# Side-chain changes at a nanobody interface with a PqqD family protein

An acidic surface interspersed with nonpolar side chains poses a chemical problem: a binder must cover the hydrophobic patches without stranding nearby carboxylates, which are costly to strip of water. The site studied here was such a surface, on an HPr-rel-A system PqqD family protein from Sphingomonadales bacterium EhC05. All structures and effects below were predicted, and no binding measurements were involved.

Target: MHEKYRLASSDALIHHDLDSMSLIFDRRSGITHMIADPVTAIIEVMGDAAASVAAIAEMLSSHFDVEQEVDVAEIVLARLEELRDLGLVQREGDG

Starting nanobody: QVQLVETGGGLVQAGGSLRLSCAASGSTSTLVAYGWFRQAPGKEREFVATIETITRKTYYADSVKGRFTISRDNGKNMVYLQMHSLKPEDTAIYYCAAANEDLIISVENYAYWGQGTQVTVSS

This is the structural model for those sequences.
Amino acid sequence: MHEKYRLASSDALIHHDLDSMSLIFDRRSGITHMIADPVTAIIEVMGDAAASVAAIAEMLSSHFDVEQEVDVAEIVLARLEELRDLGLVQREGDG
Amino acid sequence: QVQLVETGGGLVQAGGSLRLSCAASGSTSTLVAYGWFRQAPGKEREFVATIETITRKTYYADSVKGRFTISRDNGKNMVYLQMHSLKPEDTAIYYCAAANEDLIISVENYAYWGQGTQVTVSS
Repeated sequence: MHEKYRLASSDALIHHDLDSMSLIFDRRSGITHMIADPVTAIIEVMGDAAASVAAIAEMLSSHFDVEQEVDVAEIVLARLEELRDLGLVQREGDG
Repeated sequence: QVQLVETGGGLVQAGGSLRLSCAASGSTSTLVAYGWFRQAPGKEREFVATIETITRKTYYADSVKGRFTISRDNGKNMVYLQMHSLKPEDTAIYYCAAANEDLIISVENYAYWGQGTQVTVSS
């Protein structure tokens, strides 16, 4: 897939890491979201850049030496769409 | 669908060791975590250990830290719980579980469950 995703503006989101989860405060809505891996790992590998599902999946597979039976791309897609529904991620081409 | 089958339960003396196995089959490629839970008679099912499929991070209940180890077998869809220094209070039915959701230490986040295997620790 060539469609790219990016985090909502870095000025809008405040990240705070805990032991087993992370918090994201969205200044736009005033909502604090609790997230855990693999979502936390997805956000970390994206950083401030736009990336496709395939690129994110490759970065995760490389970084964590993920086993072949795990469908990393499908997991990444599902999680990115959940984040998009929350307004935390944008897919390029969103009008 | 995902099917989980636990093996390796049994009777063991206090201080002993036991290894539980869980064979996973079916549509397992999008699971994000495997876990072990346990239920003693008259008690609520409780979290024991979990392992994330992408990051390989592990988490343990305080009551088992340092005594139990969760692991996965590469390419076999097997999950293990290695138990050492067993105590009578570890006596329970142990369940293998699998999740496709993020917050993985709570019972309600696990969609798939095995039938359980009995572990009895005698004093």

Residues are numbered sequentially along each chain, not by an antibody scheme. All changes were in the binder, and each mutant was built on and compared with the incumbent, the best design up to that point.

## 1. Positions 30, 32, 54 and 102

Thr30 to Val, Val32 to Met, Ile54 to Leu and Asp102 to Val sent predicted binding sharply down from the starting design. Thr30 had rested against target Glu74, Val32 against Pro38 and Ile75, and Ile54 against Ile75, while Asp102 lay near the like charge of Glu82. The mutant could not be placed reliably on the target, and no single change could be blamed.

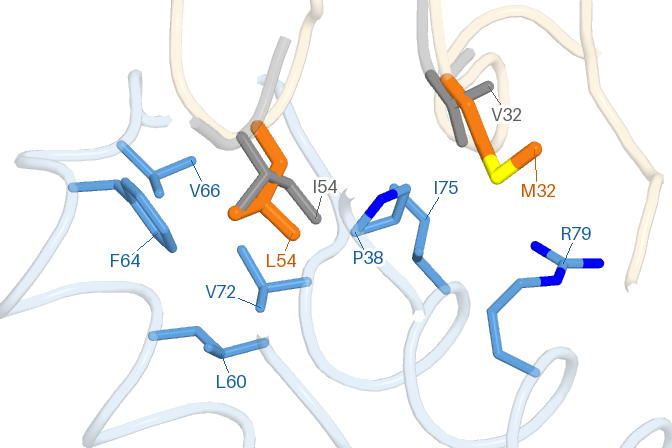
Ile54 to Leu and Val32 to Met near Pro38, Phe64 and Ile75, with old side chains gray, new ones orange and target residues blue. The close-ups each come from a single predicted structure, whose polar contacts are dashed; some don't hold up in repeat predictions, and the text doesn't count them.

## 2. Position 30

Predicted affinity following Thr30 to Ser decreased relative to the incumbent. Both versions of this CDR1 residue touched target Glu74. Serine keeps the hydroxyl but lacks the methyl group, which may have improved the fit or steadied the loop.

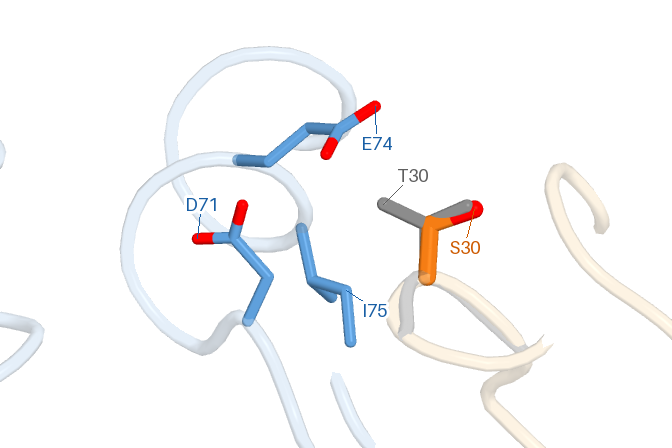
Thr30 to Ser beside target Asp71, Glu74 and Ile75.

## 3. Position 31

As a result of Leu31 to Gly, computed affinity fell steeply. No dependable pose emerged, although the leucine had only grazed target Ile75. So small a contact did not explain the loss; glycine may have left CDR1 too flexible or poorly supported.

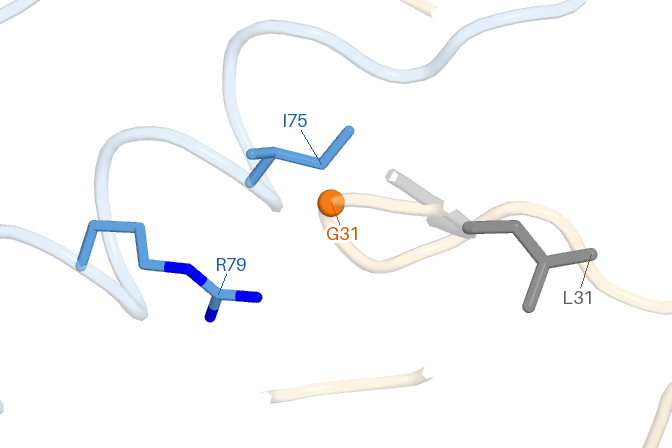
Leu31 to Gly near target Ile75 and Arg79, with the mutant laid onto the earlier design's pose.

## 4. Position 52

Introducing Glu52 to Val gave tighter predicted binding. In CDR2, the glutamate had pressed a negative charge against target Asp37, and valine kept the contact without that charge. Binder Thr55 gained a hydrogen bond to Asp37, Arg56 gained one to the Phe64 backbone, and Ile54 reached Val72. Relief of repulsion probably outweighed the loss of the salt bridge from binder Lys57 to Asp37. This mutant became the incumbent.

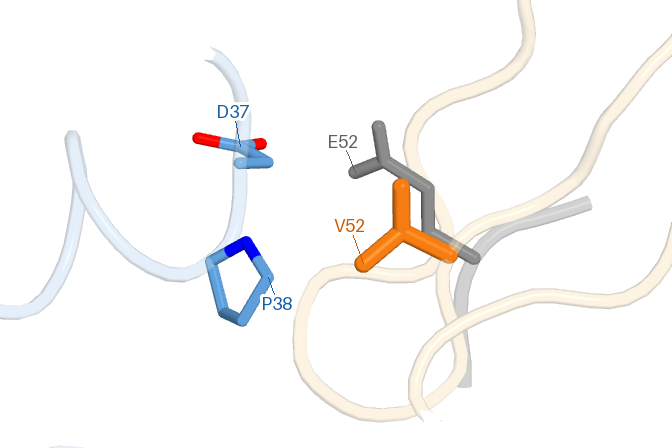
Glu52 to Val beside target Asp37 and Pro38.

## 5. Position 55

For Thr55 to Asn, modelled binding was lower. Asparagine preserved the hydrogen bond to target Asp37 and the contact with Phe64, but no longer packed against Asp37. Binder Ile54 shifted from Val72 to Leu60, Tyr59 gained a hydrogen bond to Asp37, and Asn100 lost its backbone hydrogen bond to Arg79. Hydrogen bonding alone apparently could not replace threonine's fit.

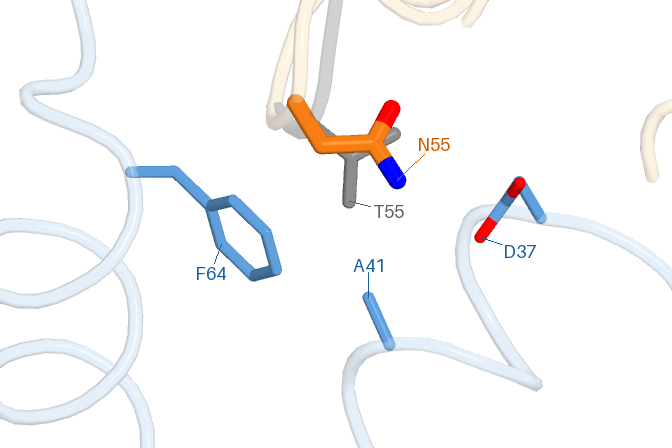
Thr55 to Asn among target Asp37, Ala41 and Phe64.

## 6. Positions 29, 53, 55 and 103

Ser29 to Arg, Thr53 to Ile, Thr55 to Ala and Leu103 to Tyr put predicted binding far below the incumbent's. Ser29 had shared a backbone hydrogen bond with target Asp71, Thr53 had brushed Val70 and Ile75, and Leu103 had no consistent partner. Alanine removed the hydroxyl that bonded to Asp37, a plausible contributor, but this was not isolated and the pose was unresolved.

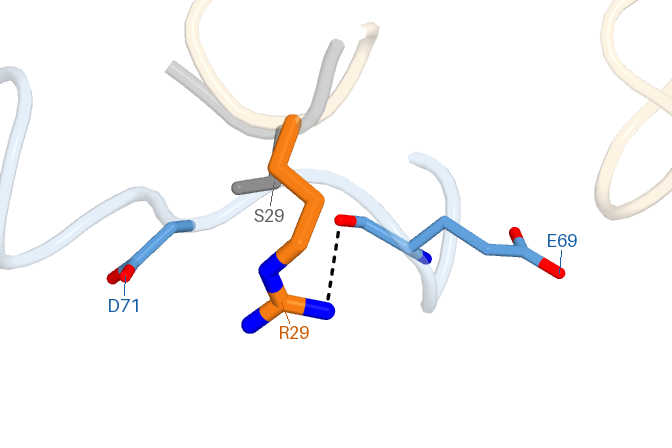
Ser29 to Arg near target Glu69 and Asp71.

## 7. Positions 29, 30, 32 and 103

Predicted affinity following Ser29 to Tyr, Thr30 to Phe, Val32 to Tyr and Leu103 to Trp decreased greatly. Three aromatic rings replaced the small CDR1 side chains at target Asp71, Glu74 and Pro38, and a fourth entered CDR3. Crowding was a possible cause, though the model offered no trustworthy complex in which to check it.

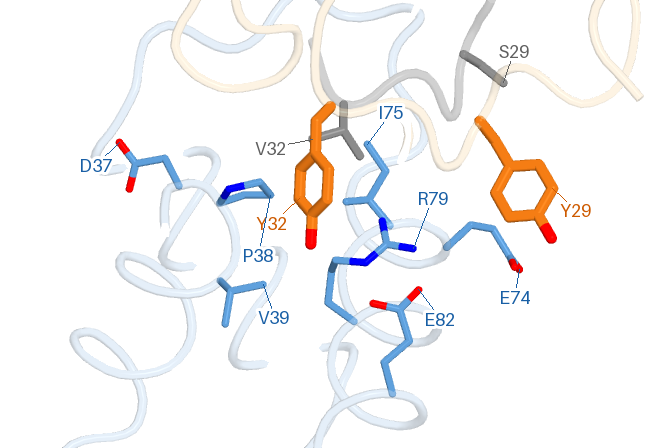
Val32 to Tyr and Ser29 to Tyr, shown with target Pro38, Glu74, Ile75 and Arg79.

## 8. Position 59

With Tyr59 to Phe, computed affinity held. Either ring lay against target Ser20, suggesting that the hydroxyl contributed little in this background. The incumbent kept its tyrosine.

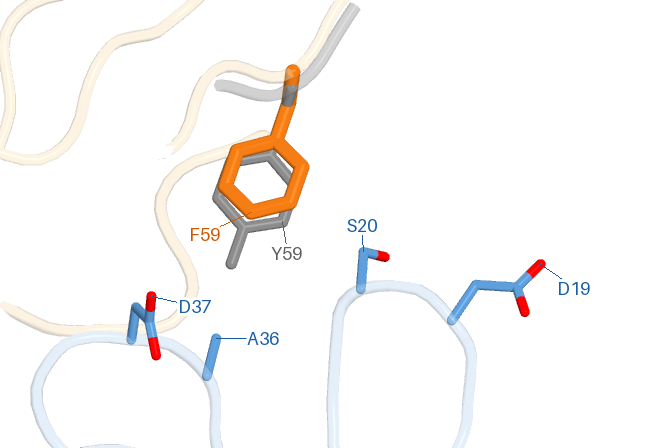
Tyr59 to Phe near target Asp19, Ser20 and Asp37.

## 9. Position 29

Introducing Ser29 to Ala left predicted binding steady. The hydrogen bond to target Asp71 joined the two backbones, so it survived removal of the hydroxyl. The change was not adopted.

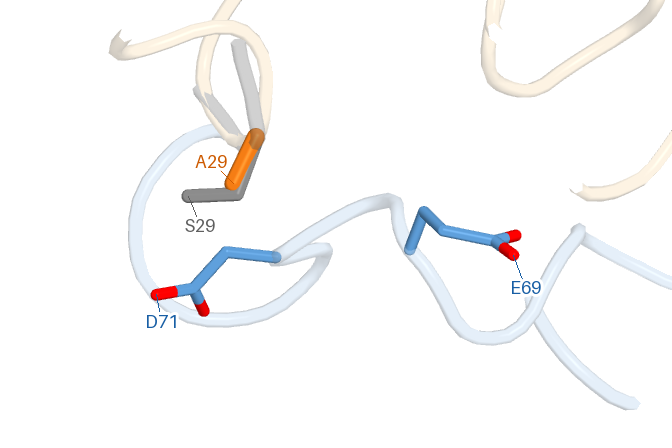
Ser29 to Ala beside target Glu69 and Asp71.

## 10. Position 55

For Thr55 to Ile, modelled binding was much lower, and no credible pose was found. Isoleucine is branched like threonine, but it is larger and cannot donate a side-chain hydrogen bond to target Asp37. Either difference could have mattered in the space beside Phe64.

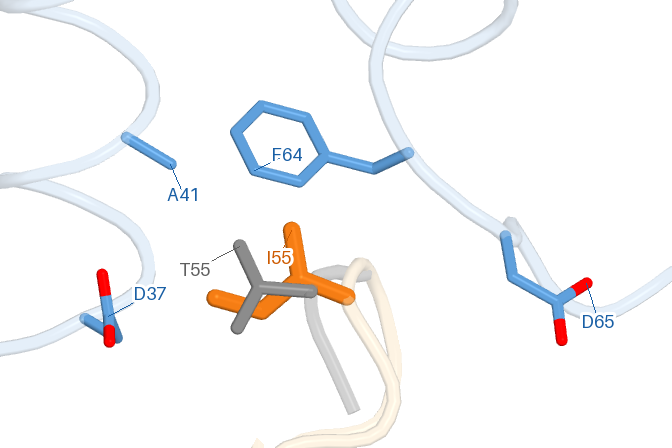
Thr55 to Ile among target Asp37, Ala41, Phe64 and Asp65.

## 11. Position 29

Ser29 to Thr left predicted binding flat against the incumbent. The backbone bond to target Asp71 persisted and threonine added contact with Glu69, while binder Ile54 lost touch with Val72. As with alanine, the main chain seemed to matter most, and serine was retained.

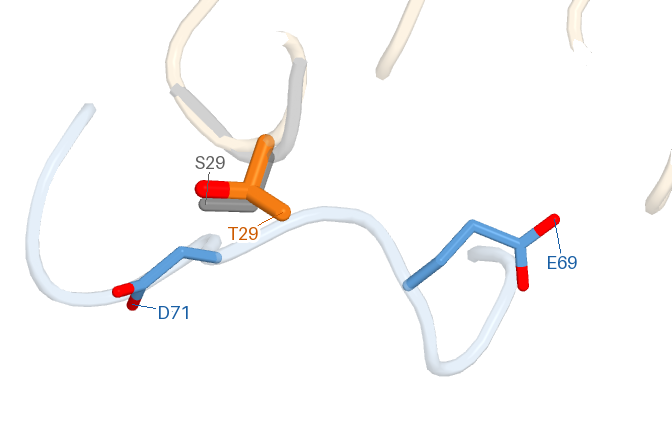
Ser29 to Thr beside target Glu69 and Asp71.

## 12. Position 57

Predicted affinity following Lys57 to Arg increased. Lysine had been only in marginal contact with target Asp37, whereas arginine lay against Phe64, where its flat guanidinium group may have suited the aromatic ring. Binder Tyr59 now touched and hydrogen-bonded to Asp37, although Arg56 lost its bond to the Phe64 backbone. Arg57 was carried forward.

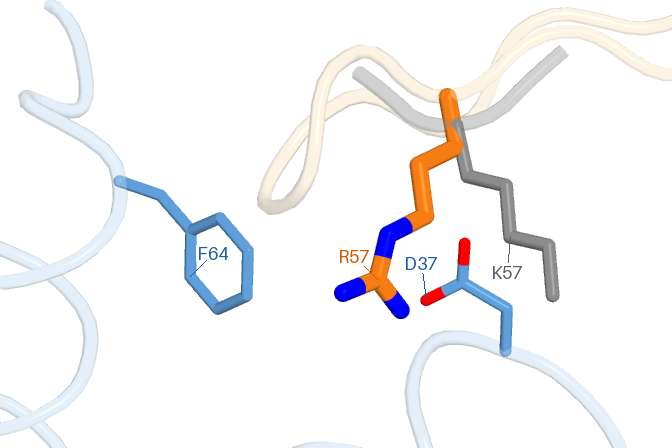
Lys57 to Arg with target Asp37 and Phe64.

## 13. Positions 100, 101, 103 and 104

As a result of Asn100 to Arg, Glu101 to Ser, Leu103 to Asn and Ile104 to Phe, all in CDR3, computed affinity rose. Position 100 kept its backbone hydrogen bond to target Arg79, and Ser101, like the glutamate before it, made only light contact. Leu103 and Ile104 had merely skimmed Met34 and Ala36. In their place, Asn103 packed against Asp37 and hydrogen-bonded to its backbone, and Phe104 settled against Met21 and Met34, whose flexible side chains suit an aromatic ring.

Elsewhere in the binder, Arg57 formed a salt bridge with Asp37, Arg56 regained its bond to the Phe64 backbone, and Asp102 packed against Ala36. A more positive loop may also have suited the acidic site. No change could be credited alone, and all four entered the incumbent.

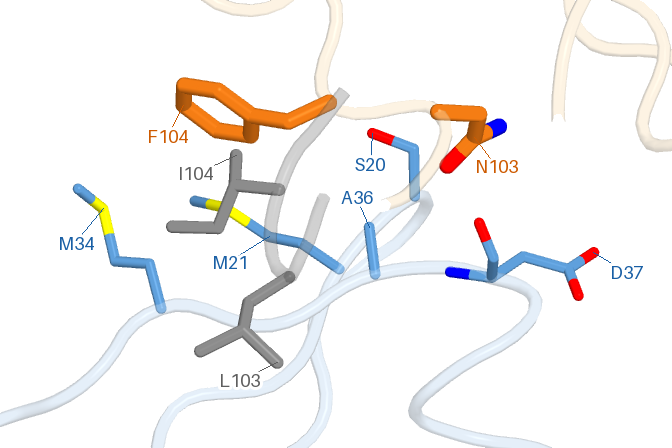
Leu103 to Asn and Ile104 to Phe near target Met21, Met34, Ala36 and Asp37, with the old binder laid onto the new pose.

## 14. Position 102

Introducing Asp102 to Trp gave looser predicted binding. Aspartate had touched target Ala36 and hydrogen-bonded to its backbone; tryptophan lay against Ile35 and Val39 instead. Binder Phe104 gained contact with Asp37, but Tyr59 stopped packing there and Asn103 lost its bonds to that residue's backbone. The added nonpolar contact apparently did not repay the disrupted polar network.

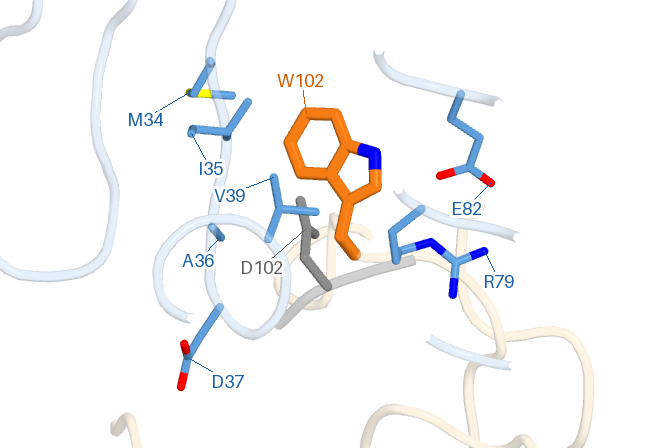
Asp102 to Trp near target Ile35, Ala36, Asp37 and Val39.

## 15. Positions 32, 56, 57 and 102

For Val32 to Ile, Arg56 to Gly, Arg57 to Lys and Asp102 to Ser, modelled binding was far lower. Ile32 still met target Pro38 and Ile75. However, Gly56 lost the hydrogen bonds to the Phe64 and Asp65 backbones, Lys57 kept neither the Asp37 salt bridge nor the Phe64 contact, and Ser102 left Ala36. Binder Tyr59 and Asn103 also lost bonds to Asp37. New contacts from binder Ile54 to Pro38 and Gly75 to Glu67 evidently did not compensate, though the loss could not be apportioned among the changes.

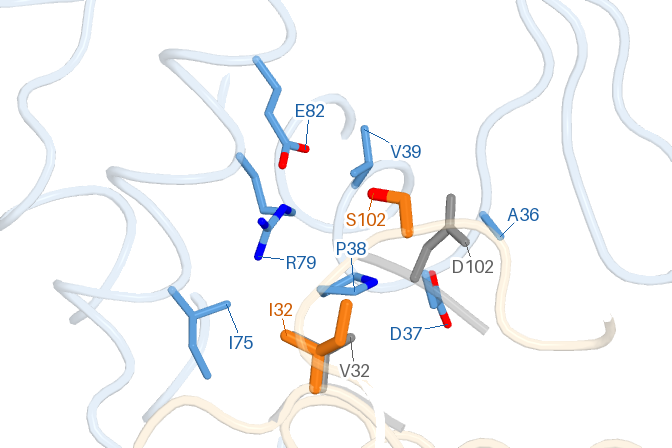
Asp102 to Ser and Val32 to Ile, shown with target Ala36, Pro38, Val39 and Ile75.

## 16. Position 55

Thr55 to Val drove predicted binding far down from the incumbent. Valine, nearly identical in shape, still packed against target Asp37 and Phe64 but could not hydrogen-bond to the carboxylate. Binder Arg56 and Arg57 lost their hold on Phe64, and Val52 left Pro38, while Ile54, Asp102 and Phe104 picked up nonpolar contacts. Together with the asparagine and isoleucine mutants, this suggested that the position needed both a hydroxyl and a compact shape.

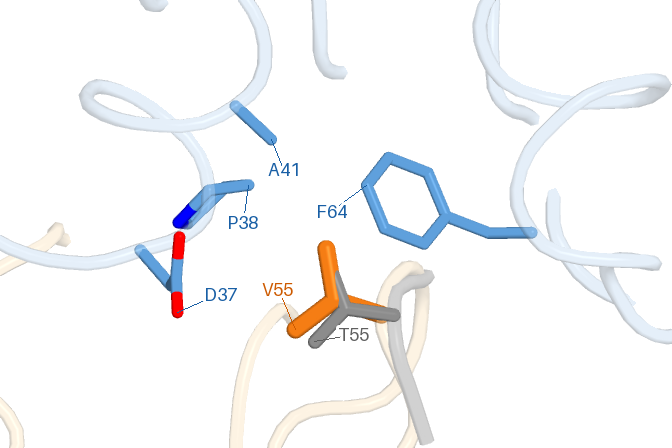
Thr55 to Val among target Asp37, Pro38, Ala41 and Phe64.

## What the predictions favored

The best design was mutant 13, which combined Val52, Arg57, Arg100, Ser101, Asn103 and Phe104. Its interface was modelled with confidence, and its predicted binding was far stronger than that of the starting nanobody.

Final nanobody: QVQLVETGGGLVQAGGSLRLSCAASGSTSTLVAYGWFRQAPGKEREFVATIVTITRRTYYADSVKGRFTISRDNGKNMVYLQMHSLKPEDTAIYYCAAARSDNFISVENYAYWGQGTQVTVSS

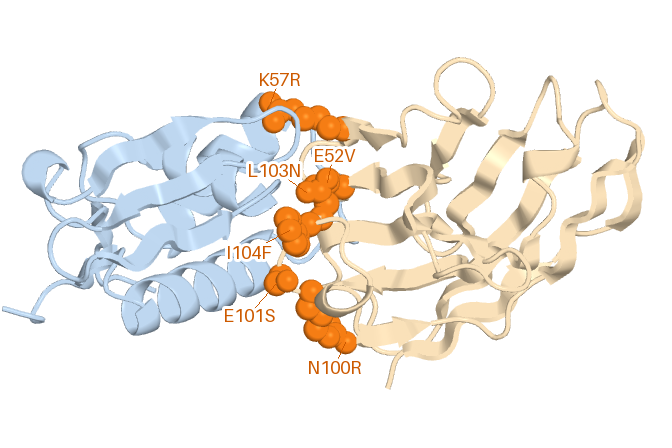
The final complex, with the target pale blue, the binder pale orange and side chains that differ from the start as orange spheres.

The predictions favored a binder organized around target Asp37, with a neutral valine at binder position 52, threonine at 55 and arginine at 57, the last two also meeting Phe64. Tyr59 joined this network, although its hydroxyl had been dispensable earlier. In CDR3, the favored arrangement placed the polar Asp102 and Asn103 along the backbone of Ala36 and Asp37, and an aromatic ring at 104 against the two methionines, though positions 103 and 104 were never tested singly.

Around this center, the aliphatic Val32 and Ile54 covered target Pro38, Val72 and Ile75, Arg56 bonded to the Phe64 and Asp65 backbones, Arg100 held Arg79 through a backbone bond, and framework Arg72 paired with Glu67. Position 29 accepted serine, alanine or threonine, while Thr30 and Leu31 were better left in place. The predictions disfavored an acid at 52, every tested replacement of Thr55, glycine at 31, tryptophan at 102, and the combination that crowded CDR1 with aromatic rings.